# Editing a nanobody against a nucleotidyltransferase substrate binding protein

The surface covered by the binder was a helical face of a nucleotidyltransferase substrate binding protein from Gammaproteobacteria, with a mix of small polar, aromatic and charged side chains. All structures and binding outcomes here were estimated by computation, and none was measured.

Target sequence: MLYLNVEHLRRCMQTLDSSLTFYRKAEPDSIDQEVFRNAIIKSYELTQETAFKLLKKALKAYGHGGKKLESIPIKTFCAWLLIMT

The binder was a 121-residue nanobody (VHH), with binding loops CDR1, CDR2 and CDR3.

Starting sequence: QVQLVESGGGLVQAGGSLRLSCAASGFSIKDANIYWYRQAPGKEREWVAAISPLSDFIRYADSVKGRFTISRDNAKNTVYLQMNSLKPEDTAVYYCNVDSRRIFRGGDEYWGQGTQVTVSA

Modelled complex:
């Protein structure tokens, strides 16, 4: 049975969401806006990296199943991530 | 039944402290950005402080920076505003705003009814 711990991904996505929200509320051309822009970029990179690690774990588990292995549609994977967050 | 209730306001002398609470029921604050606003008589409502769901983004208006501290206790479903070194110009009705609208999924925005803070000289 495959158990995927998605807590780190959930936290990364929450940080990305919050950095975007605070960016939109920051004064244009302010130091704060620049800080939050950089936080968006970093949080996006971390979210992507964490999602790929979880995807690799899931694909490896299906490969160990050793049968009718189909490619996992991107829409299915994205829906799964949204449910887990 | 959704409810957001501020408390902890009152009358205090300049230099004093108050701790405001904002307790939510009927929904969870766990995934919400939370804001404090205040409105003095005859003035526009102004933003005071903000805290993100994981407390990894915390911001204050320049007028309160260093004196006020926003915090959250997700287990108690409550947000706090610790107000130290209070000044007469901090006199206002204080409102909490819980915004659970997320980029990756829907959510709602909630406002409390406000709590009065009065700082005497």
């Amino acid at each position: 049975m495959l158990y995927l711990n998605v807590e780190h991904l959930r936290r990364c996505m929450q940080t990305l969401d919050s950095s975007l929200t605070f960016y939109r509320k920051a004064e244009p051309d302010s130091i704060d806006q620049e800080v939050f822009r950089n936080a968006i970029i970093k949080s996006y990179e971390l979210t992507q990296e964490t999602a790929f690690k979880l995807l690799k774990k899931a694909l490896k588990a299906y490969g160990h199943g050793g049968k009718k292995l189909e490619s996992i549609p991107i829409k299915t994977f994205c829906a799964w991530l949204l449910i887990m967050t | 039944q959704v409810q957001l209730v501020e408390s902890g306001g009152g009358l205090v002398q300049a230099g004093g402290s108050l701790r405001l609470s904002c307790a939510a029921s009927g929904f969870s604050i766990k995934d919400a950005n939370i804001y404090w606003y205040r409105q003095a008589p005859g003035k526009e409502r102004e933003w005071v402080a903000a805290i993100s769901p994981l407390s990894d983004f915390i911001r204050y208006a320049d007028s309160v920076k260093g004196r006020f501290t926003i915090s959250r206790d997700n287990a108690k479903n409550t947000v706090y505003l610790q107000m130290n070194s209070l000044k007469p110009e901090d006199t206002a009705v204080y409102y909490c705003n819980v915004d659970s609208r997320r980029i990756f999924r829907g959510g709602d925005e909630y406002w409390g009814q406000g709590t009065q803070v009065t700082v005497s000289a």

Numbering ran sequentially along each chain and followed no antibody scheme. Each step edited the current lead, meaning the best design up to that point.

Step 1. For the F57Y variant, the predicted verdict was an impaired binder. The edit added a hydroxyl to an aromatic ring in CDR2. Neither the starting design nor the variant could be placed reliably on the target, so no contact explained the loss.

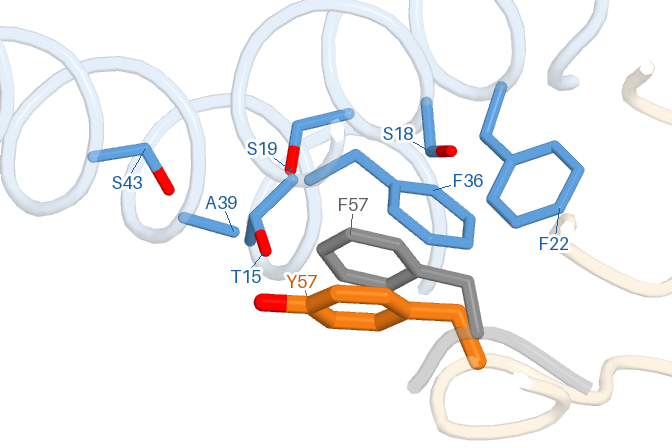
F57Y with the old side chain in gray, the new one in orange, and target residues including S19, F22 and F36 in blue. In every panel, a dashed line is a polar contact in that particular model; some don't hold up in repeat predictions, and the text doesn't count them.

Step 2. The bottom line on S52G was poorer predicted binding. Glycine removed a small polar side chain from CDR2 and may have loosened the loop, but the binding geometry remained uncertain.

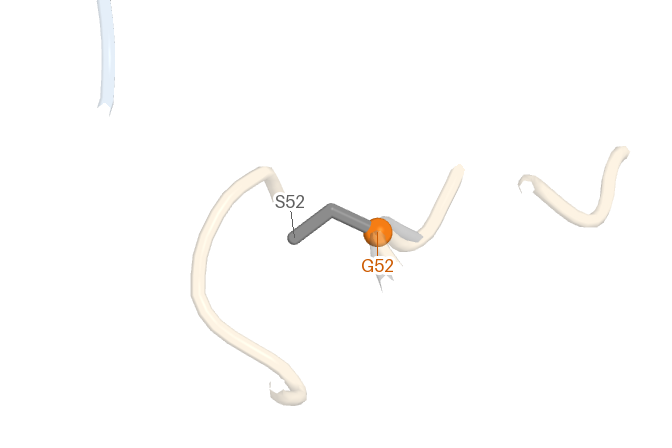
S52G, with the old binder laid onto the new pose and no target residue near enough to draw.

Step 3. Following L54T+F57I+I103Y, the complex was computed to be less stable. CDR2 lost a leucine and an aromatic ring, while CDR3 gained a ring. With no dependable placement and no edit tested alone, the cause stayed open.

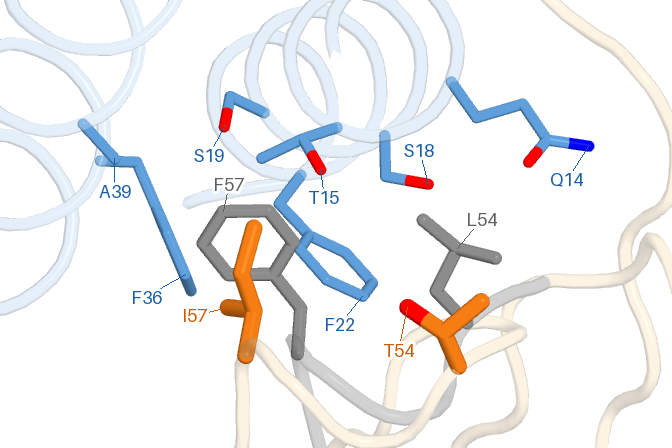
F57I and L54T beside target residues including Q14, T15, F22 and F36.

Step 4. Taken alone, I51V was predicted to bind about as tightly as the current lead. It shortened a hydrophobic CDR2 side chain by one carbon and left the binder's position unresolved. The edit was not kept.

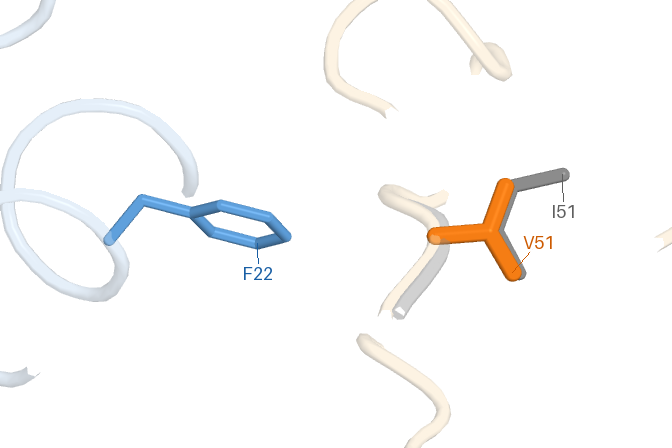
I51V beside target F22.

Step 5. With S52D in place, the binder was expected to bind worse. A negative charge at this CDR2 position did not help, just as removing the side chain had not, and the model was too uncertain to show why.

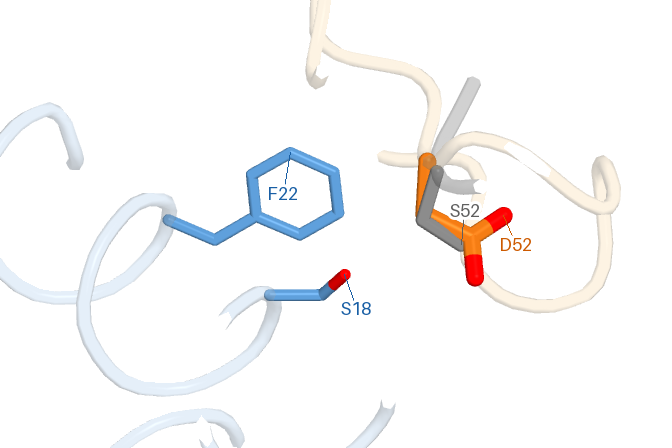
S52D beside target S18 and F22.

Step 6. The S52T+R102M+F104I variant was modelled as engaging the target less strongly than the current lead did. It added a methyl group in CDR2 and took a positive charge and a ring out of CDR3. No trustworthy contacts emerged.

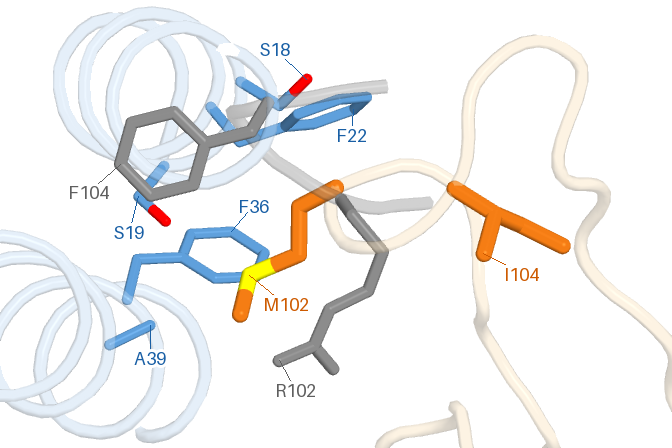
R102M and F104I with target residues including S18, F22 and F36, the old binder laid onto the new pose.

Step 7. For D31T+F57Y+R102K, the computed verdict was an impaired binder. Removing an acid from CDR1 and swapping one base for another in CDR3 did not rescue the tyrosine, and the binder still had no settled position.

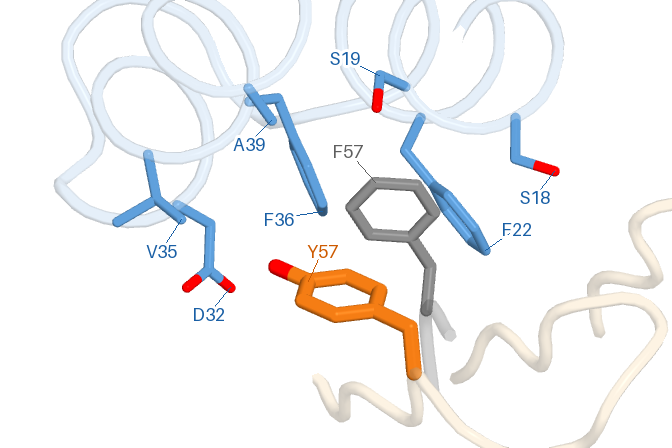
F57Y beside target residues including S19, F22, D32 and F36.

Step 8. F104M came down to poorer predicted binding. A flexible chain replaced a CDR3 ring, again without reliable contacts to interpret. The starting design remained the current lead.

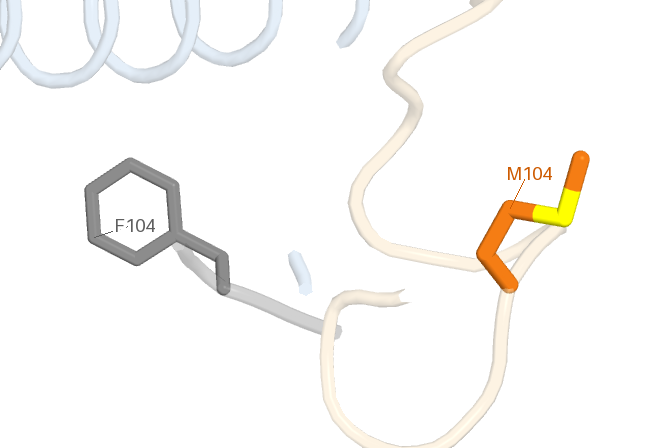
F104M, with the old binder laid onto the new pose and no target residue within drawing range.

Step 9. Following P53A+F57Y+R102N, the complex was predicted to be far more stable, and the binder now took a well-defined position. In CDR2, A53 rested against target Q14, while Y57 lay across target T15, S18, S19, F22 and F36 and hydrogen-bonded to S19. In CDR3, N102 touched target L20. Tyrosine plausibly suited its patch by offering a ring to the phenylalanines and a hydroxyl to the serine. Yet F57Y had lost in steps 1 and 7, so the gain apparently needed P53A, R102N or both. This variant became the current lead.

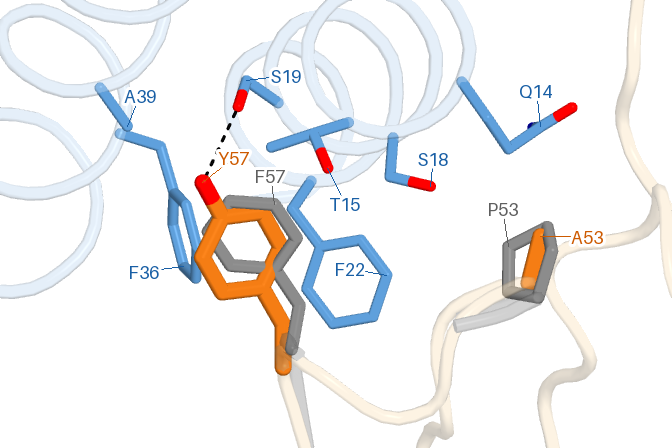
F57Y and P53A beside target residues including Q14, S19, F22 and F36.

Step 10. Taken alone, L54Q was predicted to bind far less tightly than the current lead. Binder L54 in CDR2 had leaned on target R11 and Q14, and with glutamine the binder lost its defined placement. Both target residues have carbon stems beneath their polar tips, which probably favored a hydrophobic partner. Leucine stayed.

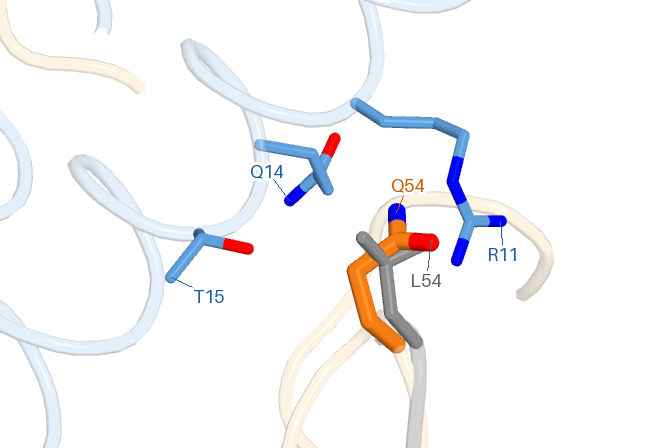
L54Q with target R11, Q14 and T15, the variant laid onto the earlier design's pose.

Step 11. With D31T+D56N+N102K in place, the binder was expected to bind better. In CDR1, D31 had only grazed target Q14, whereas T31 made a backbone hydrogen bond to it. N56 in CDR2 kept the hydrogen bond that D56 had made to target T15. Binder position 102 moved from target L20 to D17, where a lysine may have benefited from the opposite charge. Elsewhere, binder I103 gained target L16, and binder D99 shifted from target K25 to T21. Target K25 also lost its hydrogen bond with binder Y37 and came near the like charge of binder R101. All three edits were carried forward, with their individual shares unknown. The new lead differed from the step 7 variant only by P53A+D56N, showing how much the surrounding sequence mattered.

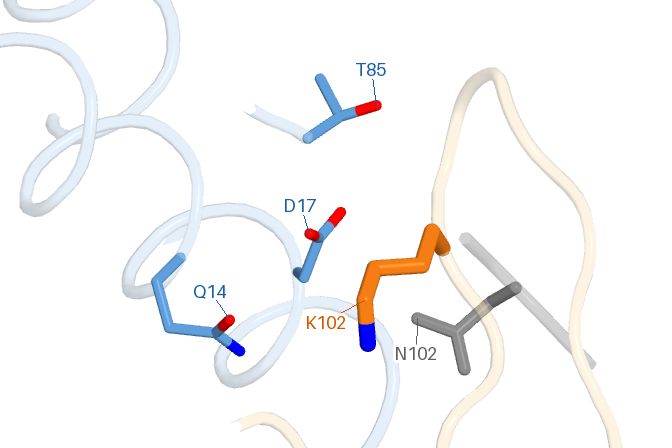
N102K with target Q14, D17 and T85, the old binder laid onto the new pose.

Step 12. The Y35N+S52D+Y57N variant was modelled as engaging the target far less strongly than the current lead did. Binder Y35 in CDR1 had covered target T21, F22 and K25, and binder S52 and Y57 had also met F22. After the edits, no reliable placement remained. Losing both rings and putting a charge beside that phenylalanine probably dismantled its hydrophobic surroundings. The edits were dropped.

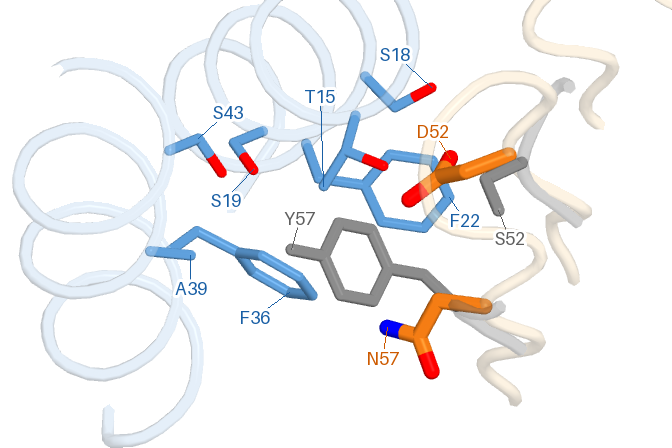
Y57N and S52D with target residues including S19, F22 and F36, the variant laid onto the earlier design's pose.

Step 13. For N33Y+Y57Q+K102S, the predicted verdict was a greatly impaired binder. N33 in CDR1 had hydrogen-bonded to target S18 and fitted against T21 and F22, binder Y57 had spanned the aromatic patch, and binder K102 had touched target D17. The variant had no settled position and was discarded. Crowding at 33, loss of the ring at 57 and loss of charge at 102 were all possible causes.

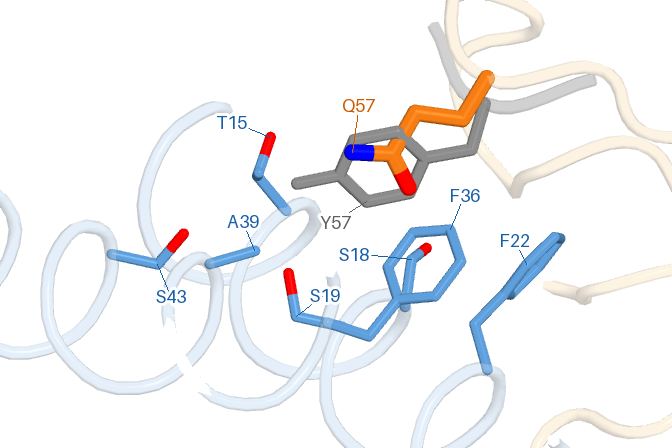
Y57Q with target residues including S19, F22 and F36, the variant laid onto the earlier design's pose.

Step 14. The bottom line on S52R+L54G+I103V was far poorer predicted binding. Binder S52 had touched target F22, and binder L54 had met target R11 and Q14. I103 in CDR3 had contacted target L16 and L20, with a backbone hydrogen bond to D17. The variant could not be placed with confidence and was not kept. Arginine may have been too large for its site, while the other edits removed hydrophobic surface.

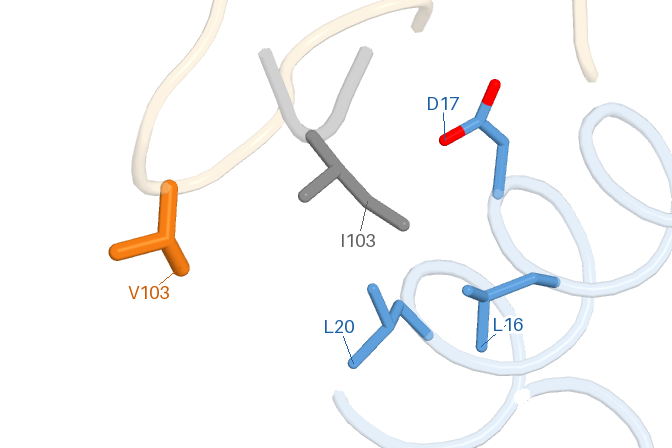
I103V with target L16, D17 and L20, the variant laid onto the earlier design's pose.

Step 15. Following R59Y+I103F+F104Y, the complex was computed to be far less stable. R59 in CDR2 had formed a salt bridge with target D32 and touched F36. Tyrosine there reached target F22, V35 and F36 but gave up the bridge. Binder F103 kept the backbone bond to target D17 and the contact with L20, but lost L16. Binder F104 had brushed target L82, whereas Y104 held no steady contact. Binder Y57 also slipped off target S18 and F36. The added aromatic bulk apparently could not repay these losses, and the current lead stood.

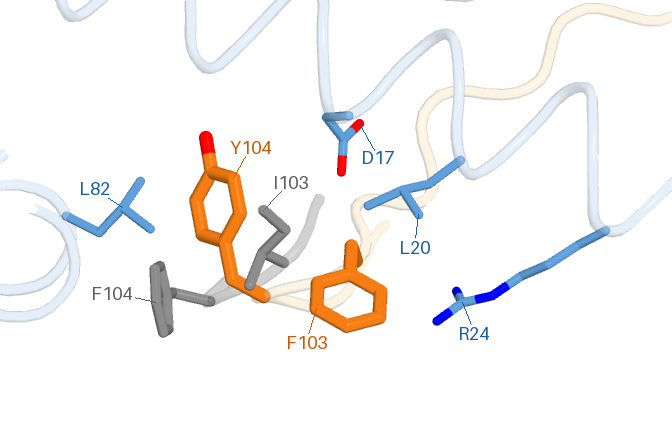
I103F and F104Y with target D17, L20, R24 and L82, the old binder laid onto the new pose.

Step 16. Taken alone, N33D was predicted to bind more tightly than the current lead. In CDR1, aspartate kept asparagine's contacts with target S18, T21 and F22 and its hydrogen bond to S18, and added a hydrogen bond to T21. The two side chains are nearly the same shape, but both carboxylate oxygens accept hydrogen bonds, which probably suited the neighboring hydroxyls. Binder K102 also gained a hydrogen bond to target Q14, while binder I103 lost touch with target L16. The edit was carried forward.

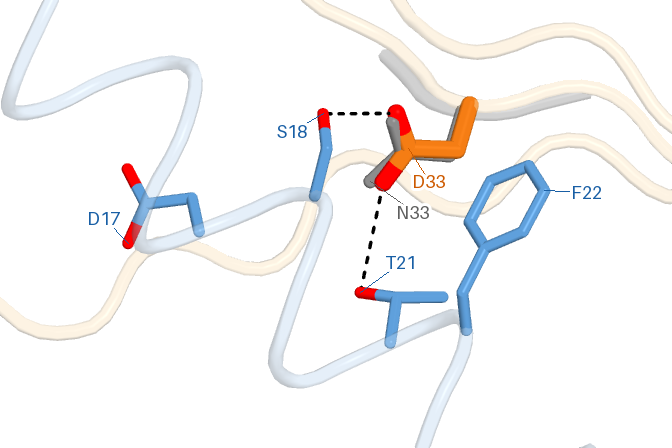
N33D beside target D17, S18, T21 and F22.

Step 17. With I103M in place, the binder was expected to bind about the same. Methionine kept this CDR3 position's backbone hydrogen bond to target D17 and reached L16 and L20, but binder F104 lost its contact with target M13. Gain and loss may have cancelled, and isoleucine stayed.

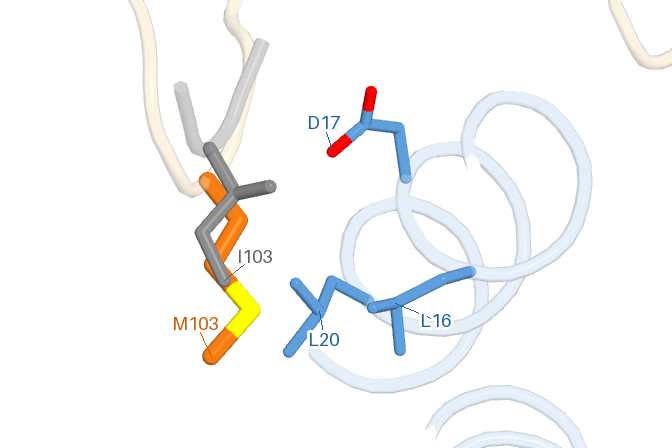
I103M beside target L16, D17 and L20.

The best design overall came from step 16 and carried D31T+N33D+P53A+D56N+F57Y+R102K relative to the start. It was predicted to bind far better than the starting design, with a confidently modelled interface.

Final sequence: QVQLVESGGGLVQAGGSLRLSCAASGFSIKTADIYWYRQAPGKEREWVAAISALSNYIRYADSVKGRFTISRDNAKNTVYLQMNSLKPEDTAVYYCNVDSRKIFRGGDEYWGQGTQVTVSA

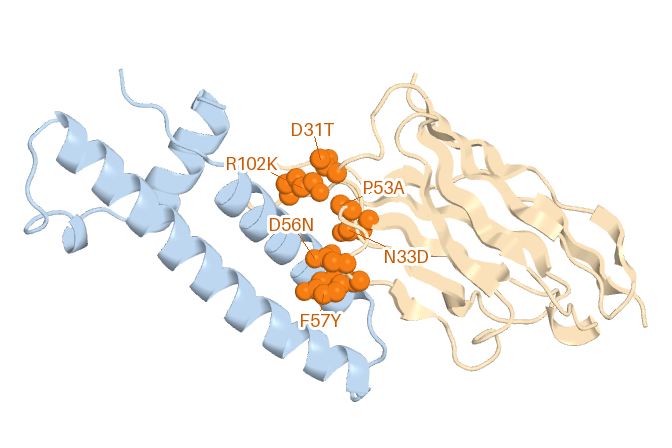
The whole final complex, with the target in pale blue, the binder in pale orange and the side chains that differ from the start as orange spheres.

The predictions favored a binder that surrounded target F22 and F36 and hydrogen-bonded to the serines and threonines nearby. In CDR1, that meant a compact acceptor, D33, for target S18 and T21, and a ring, Y35, against target F22. In CDR2, it meant small residues at 50, 52 and 53, hydrophobic L54 against target R11 and Q14, and polar N56 for target T15. Binder Y57 linked the aromatic patch to target S19, and basic R59 paired with target D32.

In the favored CDR3, binder N97, D99 and E109 offered polar and acidic partners to target K25, while binder R105 met target L82, although none of these was tested by an edit. Binder K102 reached target Q14 and D17, position 103 accepted isoleucine or methionine, and binder F104 rested on target M13 and L82.

The predictions disfavored polar glutamine at binder position 54 and every variant that replaced S52. They also went against combined edits that stripped the rings from 35 and 57, put a bulky residue at 33, or gave up the salt bridge at 59, though those changes were never isolated.